# Refining an Antibody Fv Against an AlpA Family Phage Regulatory Protein

The target is an AlpA family phage regulatory protein from Balneolaceae, and the binder is an antibody Fv; residues are numbered sequentially along each chain as shown.

Target sequence: MSNLNIIRIQDLADRLSVSRQTIWRLSKTDPNFPPKVRLTGQCVGFREQQVESWLESKTEAETEEVAA

Starting antibody, heavy and light chains: VH: EVQLVESGGGLVQPGGSLRLSCAASGFTIGNYIMHWVRQAPGKGLEWIGEIDSGESKTNVHEKFKDRFTISVDKAKNSAYLQMNSLRAEDTAVYYCTRGPGDDLDDPYSNVWGQGTLVTVSS VL: DIQLTQSPSSLSASVGDRVTITCRASESISELGVNALQWYQQKPGKAPKLLIYAASTLESGVPSRFSGSGSGTDFTLTISSLQPEDFATYYCQQDKSSSTFGQGTKLEIK

Predicted structure:
């Protein structure tokens, strides 16, 4: 099933070329940031489809300018 | 209760070495990035570096790379700052603080130790 | 290194005053639409206390008289009505690239 891929937090940071601090910051401040998936107590990540949807929502609206 | 306790500070002569400890309780240090920050008397905060405890991957500020090393001992649930070739300007209170964890639930940099004083003097 | 310059370095104010402290970064500290800028309060002999993260988001338990604003390179901490417990030193901090702190702003009672 194409929707079973879970992207771990460090992998997501690497794919986005940002720090884990920025992933944390996004999770706290971006209302559209993907919800985390907890498989076990310490096994947390994101569904690949939801990350792709979030990135798509950022296209065109995202520039090199800083958002408020 | 989540807590960090620094220890190992004291008086040391210039050129000497000292190892600081940061003992964590109430959480597993291996799941977090840990930071060291110092503050000279009457001065501001200065970031020293960080360690990703799970991967033992460090990022130490260029200013300190030649003299300071950050490490973690998961069995003791502790982080360490090894300081070599100490100078008078290294006199400061040294803090550890907890950065991002694996599960994103915990607030960033809201857990600090009380600090440990290092005095470098002849 | 991304340098953070705070202004002013110190100020005196009275209870009830509105206080504004600025922090300027030597380059943009925005990533993916969020600003990697925190504000801390520190009282003598104590560890820093987080007030604001991501430039404008208030940490849990912090009074609403504290607010943060700005983006990119220019940021502001505002205390809308100063209380006796607000006399402290304030630091901005960035963590986009490694980490750096501003030099601090000491807020004293007039």
């Amino acid at each position: 099933m194409s929707n079973l891929n879970i992207i771990r937090i460090q992998d997501l940071a690497d794919r986005l070329s940002v720090s884990r601090q920025t992933i944390w910051r996004l999770s706290k401040t971006d209302p559209n940031f993907p919800p985390k998936v907890r498989l076990t107590g310490q096994c947390v990540g994101f569904r690949e489809q939801q990350v792709e949807s979030w990135l798509e929502s950022k296209t065109e609206a995202e520039t090199e300018e800083v958002a408020a | 209760e989540v807590q960090l306790v620094e220890s190992g500070g004291g008086l040391v002569q210039p050129g000497g070495s000292l190892r600081l400890s940061c003992a964590a309780s109430g959480f597993t240090i291996g799941n977090y990035i840990m930071h060291w920050v110092r503050q000279a008397p009457g001065k501001g905060l200065e970031w020293i570096g960080e360690i990703d405890s799970g991967e033992s991957k460090t990022n130490v500020h260029e200013k300190f790379k030649d003299r300071f090393t950050i490490s973690v001992d998961k069995a003791k649930n502790s982080a360490y700052l090894q300081m070599n070739s100490l100078r008078a300007e290294d006199t400061a209170v040294y803090y550890c603080t907890r950065g991002p964890g694996d599960d994103l639930d915990d607030p960033y940099s809201n857990v600090w130790g009380q600090g440990t004083l290092v005095t470098v003097s002849s | 290194d991304i340098q953070l310059t705070q202004s002013p370095s110190s100020l005196s104010a009275s209870v009830g005053d509105r206080v504004t402290i600025t922090c300027r970064a030597s380059e943009s500290i925005s990533e993916l639409g969020v600003n990697a800028l925190q504000w801390y309060q520190q009282k003598p002999g104590k560890a820093p206390k987080l007030l604001i993260y991501a430039a404008s988001t208030l940490e849990s338990g912090v009074p609403s008289r504290f607010s943060g604003s700005g983006s990119g390179t220019d940021f502001t901490l505002t205390i809308s009505s100063l209380q006796p417990e607000d006399f402290a030193t304030y630091y901005c901090q960035q963590d986009k690239s490694s980490s750096t702190f501003g030099q601090g702003t000491k807020l004293e009672i007039k």

Every structure and every binding outcome described here was computed from modelled complexes of the two proteins; none was measured.

## Light-chain E31G and N35E

The first candidate carried two CDR-L1 mutations, E31G and N35E, and its predicted binding was reduced relative to the starting antibody. In that baseline, light-chain Glu31 lay against target Val18 and hydrogen-bonded to target Thr22. Gly31 kept only a faint contact with Thr22, probably because glycine has no side chain with which to reach it. Light-chain residue 35 grazed target Arg25 both as Asn and as Glu, so its share in the result is unclear. The starting antibody remained the baseline.

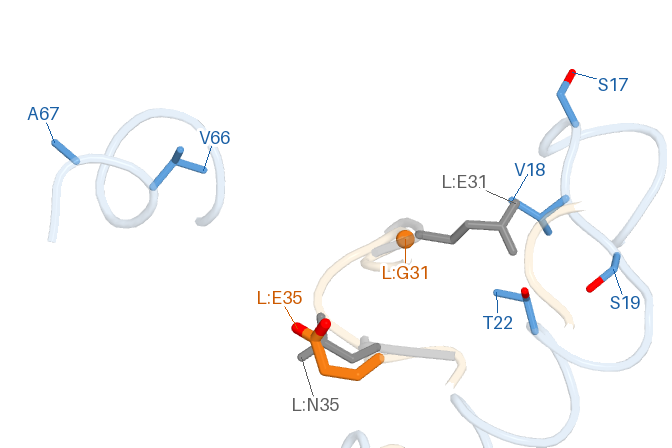
Light-chain E31G and N35E near target Ser17, Val18, Ser19 and Thr22, with the old side chains in gray, the new ones in orange and the target's residues in blue. Dashes in these pictures mark polar contacts in a single prediction; a bond that most other predictions lack is treated as absent in the text.

## Heavy-chain D102P and Y108P with light-chain L32W

This candidate combined D102P and Y108P in CDR-H3 with L32W in CDR-L1, and the modelled interface improved. Heavy-chain Asp102 had formed a salt bridge with target Arg20; Pro102 gave that up and rested against target Gln42 instead. Tyr108 and its replacement, Pro108, both sat against target Trp24. The widest change was at light-chain position 32. Leu32 had touched target Leu16, Val18 and Leu26, whereas Trp32 covered Leu16, Leu26, Trp54, Leu55 and Lys58, and its side chain hydrogen-bonded to the backbone of Leu16. A large aromatic side chain plausibly suits this mostly nonpolar patch, although the three mutations were never tested apart. All three were carried into the new baseline.

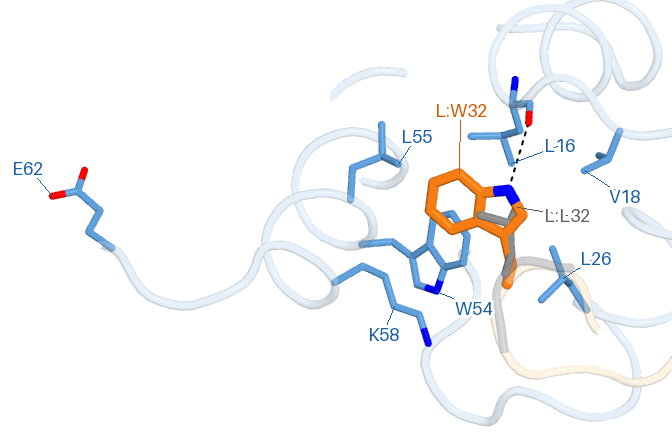
Light-chain L32W near target Leu16, Leu26, Trp54, Leu55 and Lys58.

## Heavy-chain D106L and P108L with light-chain Y53M

The next candidate brought D106L and P108L in CDR-H3 together with Y53M in the light-chain framework, and computed binding went down. Heavy-chain Asp106 had only a slight contact with target Trp24, and Leu106 had no steady one. Pro108 had rested on Trp24, but Leu108 lost that contact. On the light chain, Tyr53 had covered Trp24 and Lys28, while Met53 touched Trp24 and Arg25. Heavy-chain Pro100 also moved from target Arg20 to Trp24, and Gly101 lost its backbone hydrogen bond to Arg20. One inference is that leucine at 108 was a poorer partner for Trp24 than proline, but the group cannot assign blame. The baseline was unchanged.

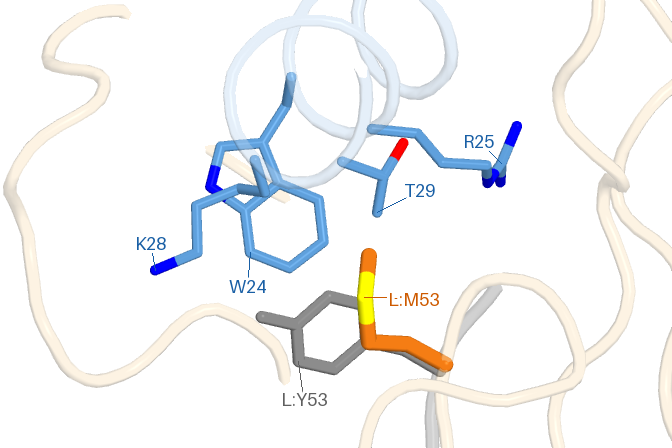
Light-chain Y53M near target Trp24, Arg25, Lys28 and Thr29.

## Heavy-chain D103R and D106Y with light-chain Y53E

Here D103R and D106Y in CDR-H3 were joined by light-chain Y53E, and the modelled interface deteriorated. Heavy-chain Asp103 had formed a salt bridge with target Arg38 and lain against Val44. Arg103 instead reached the backbone of target Gln42, and Tyr106 hydrogen-bonded to the backbone of Gly41. Light-chain Glu53 traded Tyr53's contacts with Trp24 and Lys28 for a salt bridge with Arg25. The whole pose shifted, and heavy-chain Pro100 lost both Arg20 and Gln21. Placing a positive charge where an acid had paired with Arg38 was probably unfavorable, though the other two mutations may have contributed. None was kept.

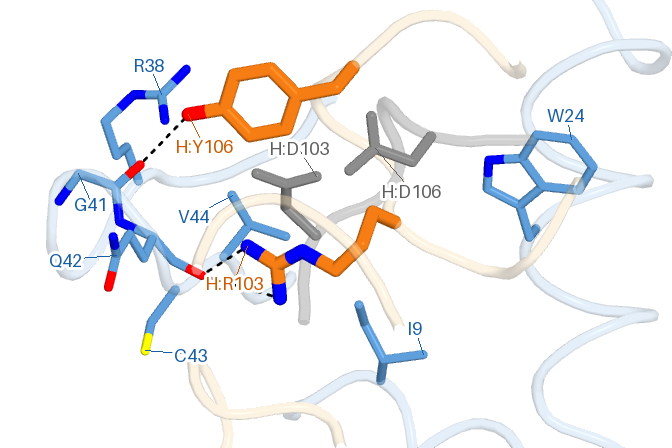
Heavy-chain D103R and D106Y near target Arg38, Gly41, Gln42 and Val44.

## Heavy-chain N31E, G101W, L104F and D105Q

Four heavy-chain mutations arrived together, N31E in CDR-H1 and G101W, L104F and D105Q in CDR-H3, and predicted binding was reduced. Glu31 lost Asn31's hydrogen bond to target Gln42. Trp101 rested on Gln21 and Trp24, but the backbone hydrogen bond from position 101 to Arg20 was gone. Phe104 exchanged Leu104's contact with Phe46 for one with Ile23, and its backbone hydrogen bond moved from Lys28 to Lys36. Asp105 had bridged Lys36 and Arg38, while Gln105 made no steady contact; a neutral side chain cannot replace those charge pairs. Asp103 lost its bridge to Arg38 as well. With so many changes, no single cause can be named, and the baseline stayed as it was.

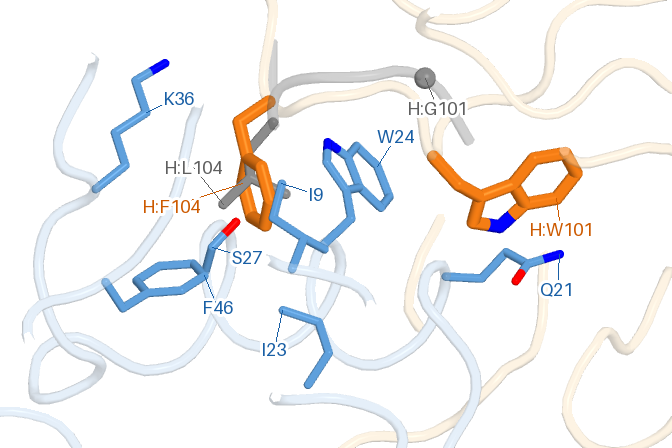
Heavy-chain G101W and L104F near target Ile9, Gln21, Ile23, Trp24, Lys36 and Phe46.

## Heavy-chain P100I with light-chain Y53R

This candidate paired P100I in CDR-H3 with light-chain Y53R, and computed binding went down by a large margin. In the baseline, heavy-chain Pro100 lay against target Arg20 and Gln21, and light-chain Tyr53 against Trp24 and Lys28. The model could not place the mutated antibody reliably, so the new side chains' contacts cannot be interpreted. Arginine beside the positively charged Lys28 may have been unfavorable, but the two mutations were not separated. Neither was adopted.

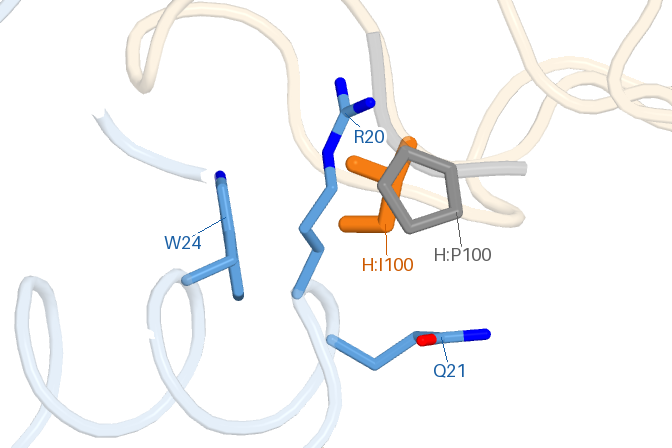
Heavy-chain P100I near target Arg20, Gln21 and Trp24.

## Light-chain E31H and Y53Q

With E31H in CDR-L1 and Y53Q in the framework, predicted binding was reduced. Light-chain His31 still touched target Val18 but lost both the packing and the hydrogen bond that Glu31 had made with Thr22. Gln53 kept Trp24, dropped Lys28, and both touched and hydrogen-bonded to Arg25. Several contacts appeared on the heavy chain, including a hydrogen bond from His35 to Gln21, yet they did not rescue the prediction. Losing the aromatic ring at 53 may have weakened the contact with Trp24, though the change at 31 is an equally open explanation. The baseline was retained.

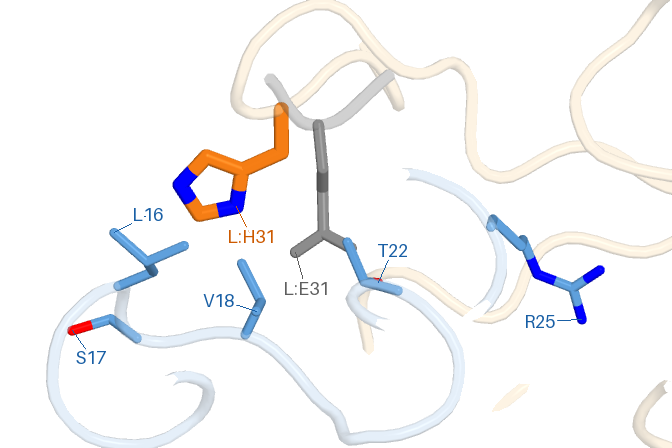
Light-chain E31H near target Val18, Thr22 and Arg25.

## Heavy-chain P107L with light-chain Y53F

P107L in CDR-H3 and Y53F in the light chain were tested together, and predicted binding was essentially unchanged. Heavy-chain residue 107 rested on target Trp24 as either Pro or Leu. Light-chain Phe53 also stayed on Trp24 but lost Tyr53's contact with Lys28. Keeping an aromatic ring there plausibly preserved most of the residue's role. Elsewhere, Leu104 gained a backbone hydrogen bond to Trp24, and Gly101 lost its own to Arg20. The mutations were not carried forward.

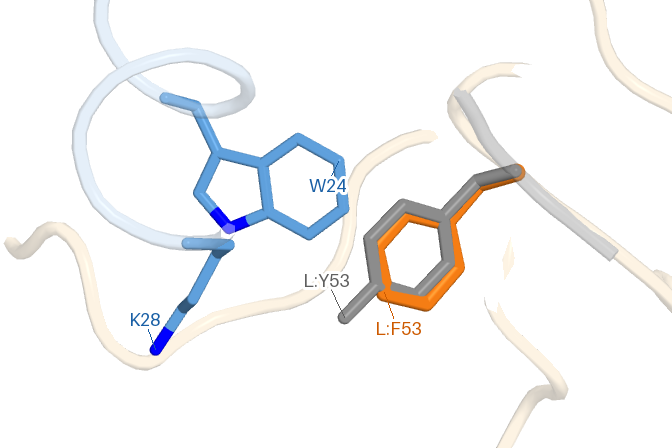
Light-chain Y53F near target Trp24 and Lys28.

## Heavy-chain I33D with light-chain A36V

This candidate joined I33D in CDR-H1 to A36V in CDR-L1, and the modelled interface deteriorated severely. Heavy-chain Ile33 had rested against target Arg20, and light-chain Ala36 had only grazed Arg25. No dependable placement emerged for the mutated pair, so there are no new contacts to explain the drop. Aspartate's charge is opposite to that of Arg20, but that alone was evidently not enough in the model. The baseline did not change.

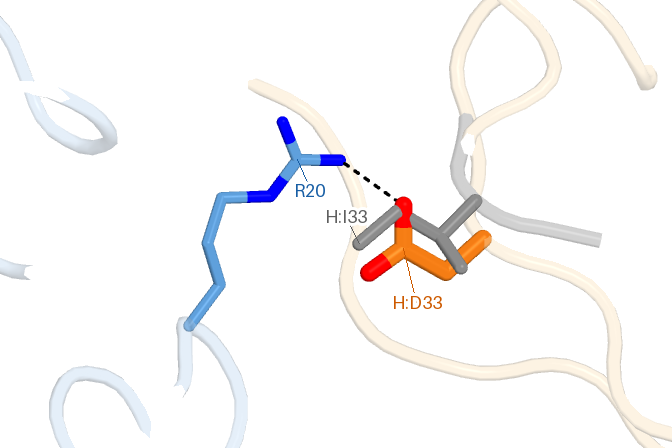
Heavy-chain I33D near target Arg20.

## Light-chain T57S and D95E

T57S in CDR-L2 was combined with D95E in CDR-L3, and computed binding went up. Light-chain residue 57 touched target Thr29 only faintly, before and after. Glu95 preserved the salt bridge that Asp95 had made with target Arg25, as its negative charge would allow, but no longer lay against Gln21. Heavy-chain Leu104 gained a backbone hydrogen bond to Trp24. These modest shifts do not clearly account for the gain. Both mutations entered the baseline.

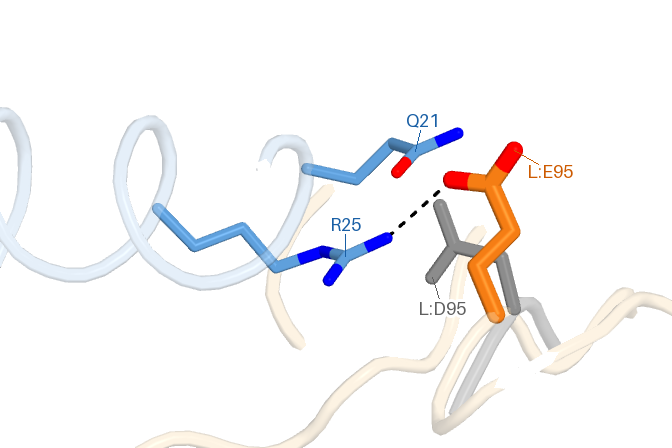
Light-chain D95E near target Gln21 and Arg25.

## Heavy-chain N31P with light-chain E95D

Here N31P in CDR-H1 accompanied E95D, which returned light-chain position 95 to its original residue, and predicted binding was about level with the baseline. Heavy-chain Asn31 had hydrogen-bonded to target Gln42; Pro31 made a backbone hydrogen bond to Arg20 instead. Light-chain Asp95 kept the bridge to Arg25 and regained contact with Gln21. Either acid could supply the charge Arg25 needs, which may be why little changed. The baseline kept Asn31 and Glu95.

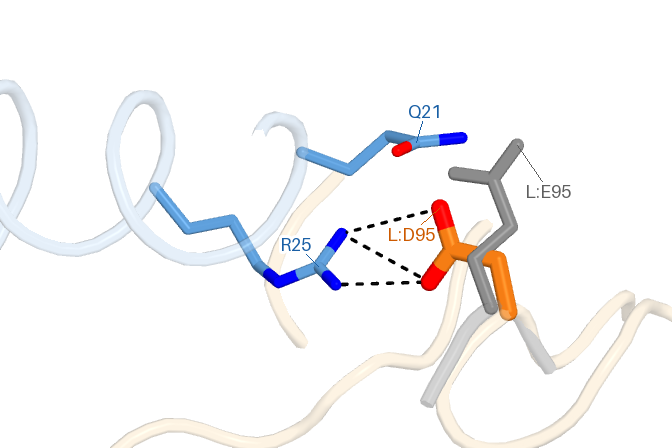
Light-chain E95D near target Gln21 and Arg25.

## Heavy-chain P102K with light-chain A36D

P102K in CDR-H3 was tried with A36D in CDR-L1, and predicted binding was roughly unchanged. Heavy-chain Pro102 had rested on target Gln42, while Lys102 made only glancing contacts with Ile9, Arg20, Gln42 and Val44. Light-chain Asp36 gained a hydrogen bond to Thr22 and a salt bridge with Arg25, consistent with its negative charge. Heavy-chain Lys57 also bridged target Asp14, while Asn31 lost its bond to Gln42. The added contacts brought no clear predicted benefit, and neither mutation was kept.

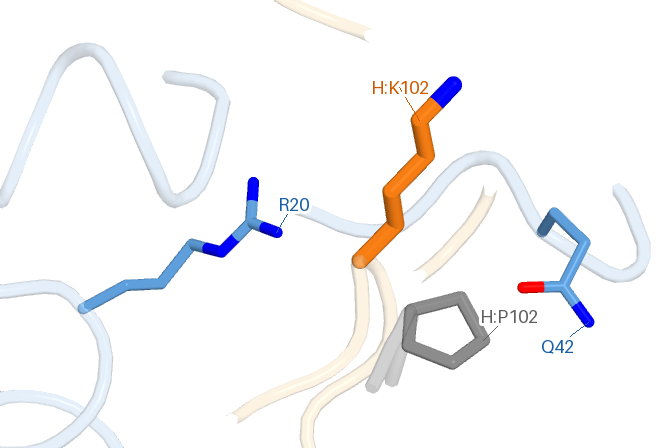
Heavy-chain P102K near target Arg20 and Gln42.

## Heavy-chain N31S with light-chain E95D

N31S in CDR-H1 was paired with light-chain E95D, and computed binding again barely moved. Ser31 lost Asn31's hydrogen bond to target Gln42 and kept a slight contact with Arg20. Light-chain Asp95 held its bridge to Arg25 and touched Gln21. Two other hydrogen bonds disappeared: one from the backbone of heavy-chain Leu104 to Trp24, the other from light-chain Gln38 to Arg25. The retained acid at 95 may have helped offset these losses. The baseline stayed in place.

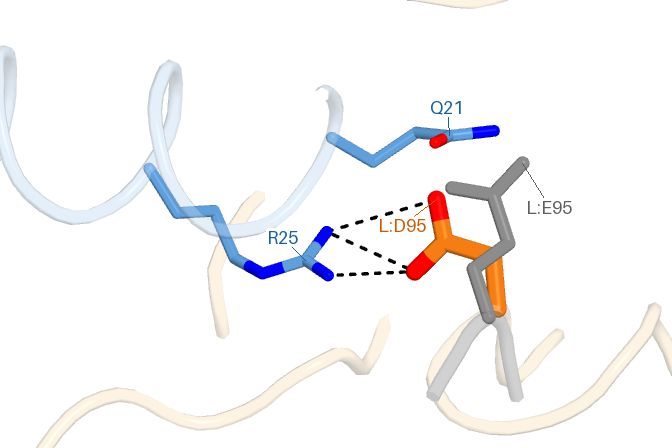
Light-chain E95D near target Gln21 and Arg25, in the candidate that also carried heavy-chain N31S.

## Light-chain S30I and S98Y

S30I in CDR-L1 and S98Y in CDR-L3 were introduced together, and the modelled interface improved. Neither serine had a steady contact with the target, and neither Ile30 nor Tyr98 gained one. The only notable new contact was light-chain Glu95 against target Gln21. That is too little to explain the gain, so its cause remains open. Both mutations joined the baseline.

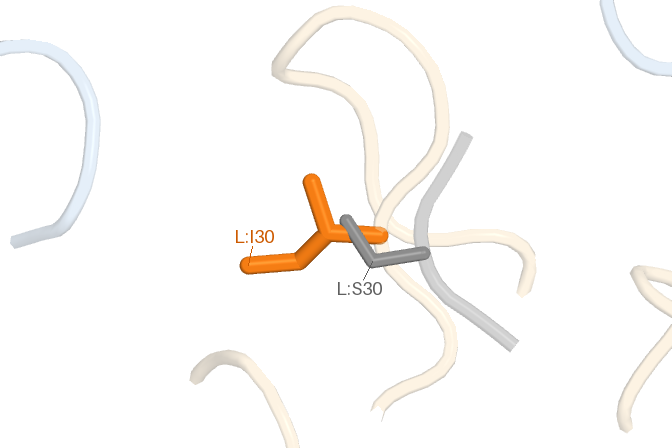
Light-chain S30I, with no target residue close enough to be drawn.

## Heavy-chain E55Y and P102H with light-chain E31Y and Q38L

This candidate held E55Y in CDR-H2, P102H in CDR-H3, and E31Y and Q38L in CDR-L1, and predicted binding was greatly reduced. Heavy-chain Tyr55 kept Glu55's contact with target Gln10 and added a hydrogen bond to Arg8. His102 replaced Pro102's firm contact with Gln42 by weak ones. Light-chain Tyr31 still touched Val18 and Thr22 but lost the hydrogen bond to Thr22, bonding to the backbone of Ser17 instead. Leu38 could not maintain Gln38's hydrogen bond to Arg25, as expected of a nonpolar side chain. Heavy-chain Leu104 also lost its contact with Phe46 and its backbone hydrogen bonds to Trp24 and Lys28. The separate contributions are unknown, and the baseline was left alone.

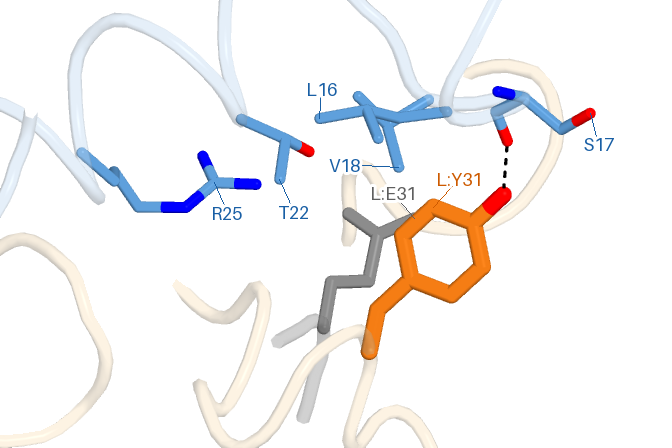
Light-chain E31Y near target Ser17, Val18, Thr22 and Arg25.

## Heavy-chain N31S, S109N and N110L with light-chain E59Q

N31S in CDR-H1, S109N and N110L in CDR-H3, and E59Q in CDR-L2 were combined, and computed binding went up. Heavy-chain Asn31 had by now only weak contacts with target Arg20 and Gln42, and Ser31 kept the same ones. Positions 109, 110 and light-chain 59 had no steady contact before or after. Heavy-chain Leu104 gained Lys36 but lost its packing and backbone hydrogen bond with Trp24. The contacts do not explain the improvement, nor show which mutation mattered. All four were carried forward.

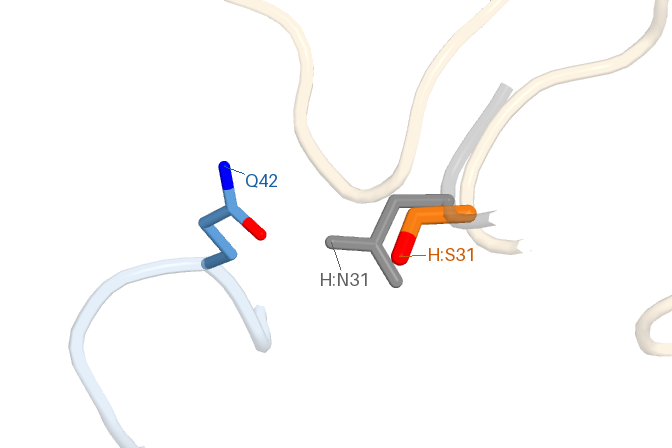
Heavy-chain N31S near target Gln42.

## The final antibody

The candidate with N31S, S109N, N110L and E59Q was the best overall, and its predicted binding was far better than the starting antibody's. It also retained heavy-chain D102P and Y108P and light-chain L32W, T57S, D95E, S30I and S98Y.

Final antibody, heavy and light chains: VH: EVQLVESGGGLVQPGGSLRLSCAASGFTIGSYIMHWVRQAPGKGLEWIGEIDSGESKTNVHEKFKDRFTISVDKAKNSAYLQMNSLRAEDTAVYYCTRGPGPDLDDPPNLVWGQGTLVTVSS VL: DIQLTQSPSSLSASVGDRVTITCRASESIIEWGVNALQWYQQKPGKAPKLLIYAASSLQSGVPSRFSGSGSGTDFTLTISSLQPEDFATYYCQQEKSYSTFGQGTKLEIK

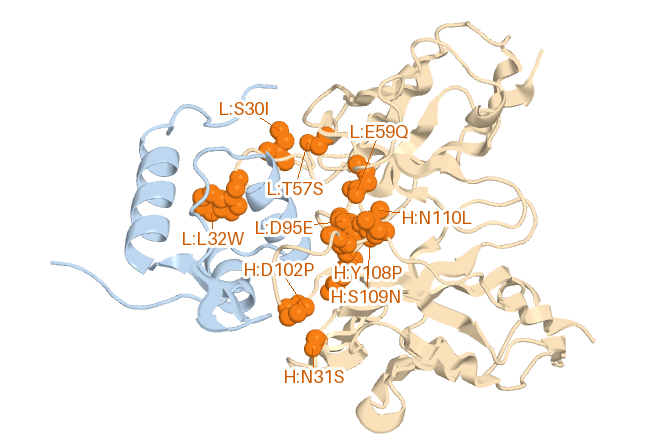
The whole final complex, with the target in pale blue, the antibody in pale orange, and the side chains that differ from the start shown as orange spheres.

## What this target wants from a binder

The predictions favored acids opposite the target's basic residues. Heavy-chain Asp52 paired with Arg20, Asp103 with Arg38, Asp105 with Lys36 and Arg38, and light-chain residue 95 with Arg25. Reversing the charge at 103 or removing it at 105 coincided with reduced predictions, always alongside other mutations. At 95, Glu and Asp both kept the bridge, and any preference between them looked small.

The nonpolar surfaces called for matching side chains. Light-chain Trp32 covered the patch around Leu16, Leu26, Trp54 and Leu55, and heavy-chain Leu104 served Ile9 and Phe46. Heavy-chain Pro107 and Pro108 lined Trp24. Light-chain position 53 appeared to favor an aromatic residue: Phe was about level with Tyr, whereas Met, Glu, Gln and Arg all appeared in poorer candidates. Heavy-chain Ile33 and Pro100 also seem best left alone, since their replacements accompanied severe predicted losses.

Light-chain Glu31 merits protection for its hydrogen bond to Thr22; Gly, His and Tyr each lost that bond in candidates with reduced predictions. Heavy-chain position 31 looked more tolerant, as Pro and Ser were both accepted, while Glu appeared only in a poorer group.

Two cautions remain. New contacts did not guarantee a better prediction, as light-chain Asp36 showed, and some gains came with mutations that never touched the target. Because mutations were nearly always judged in groups, these preferences are best treated as hypotheses to test one position at a time.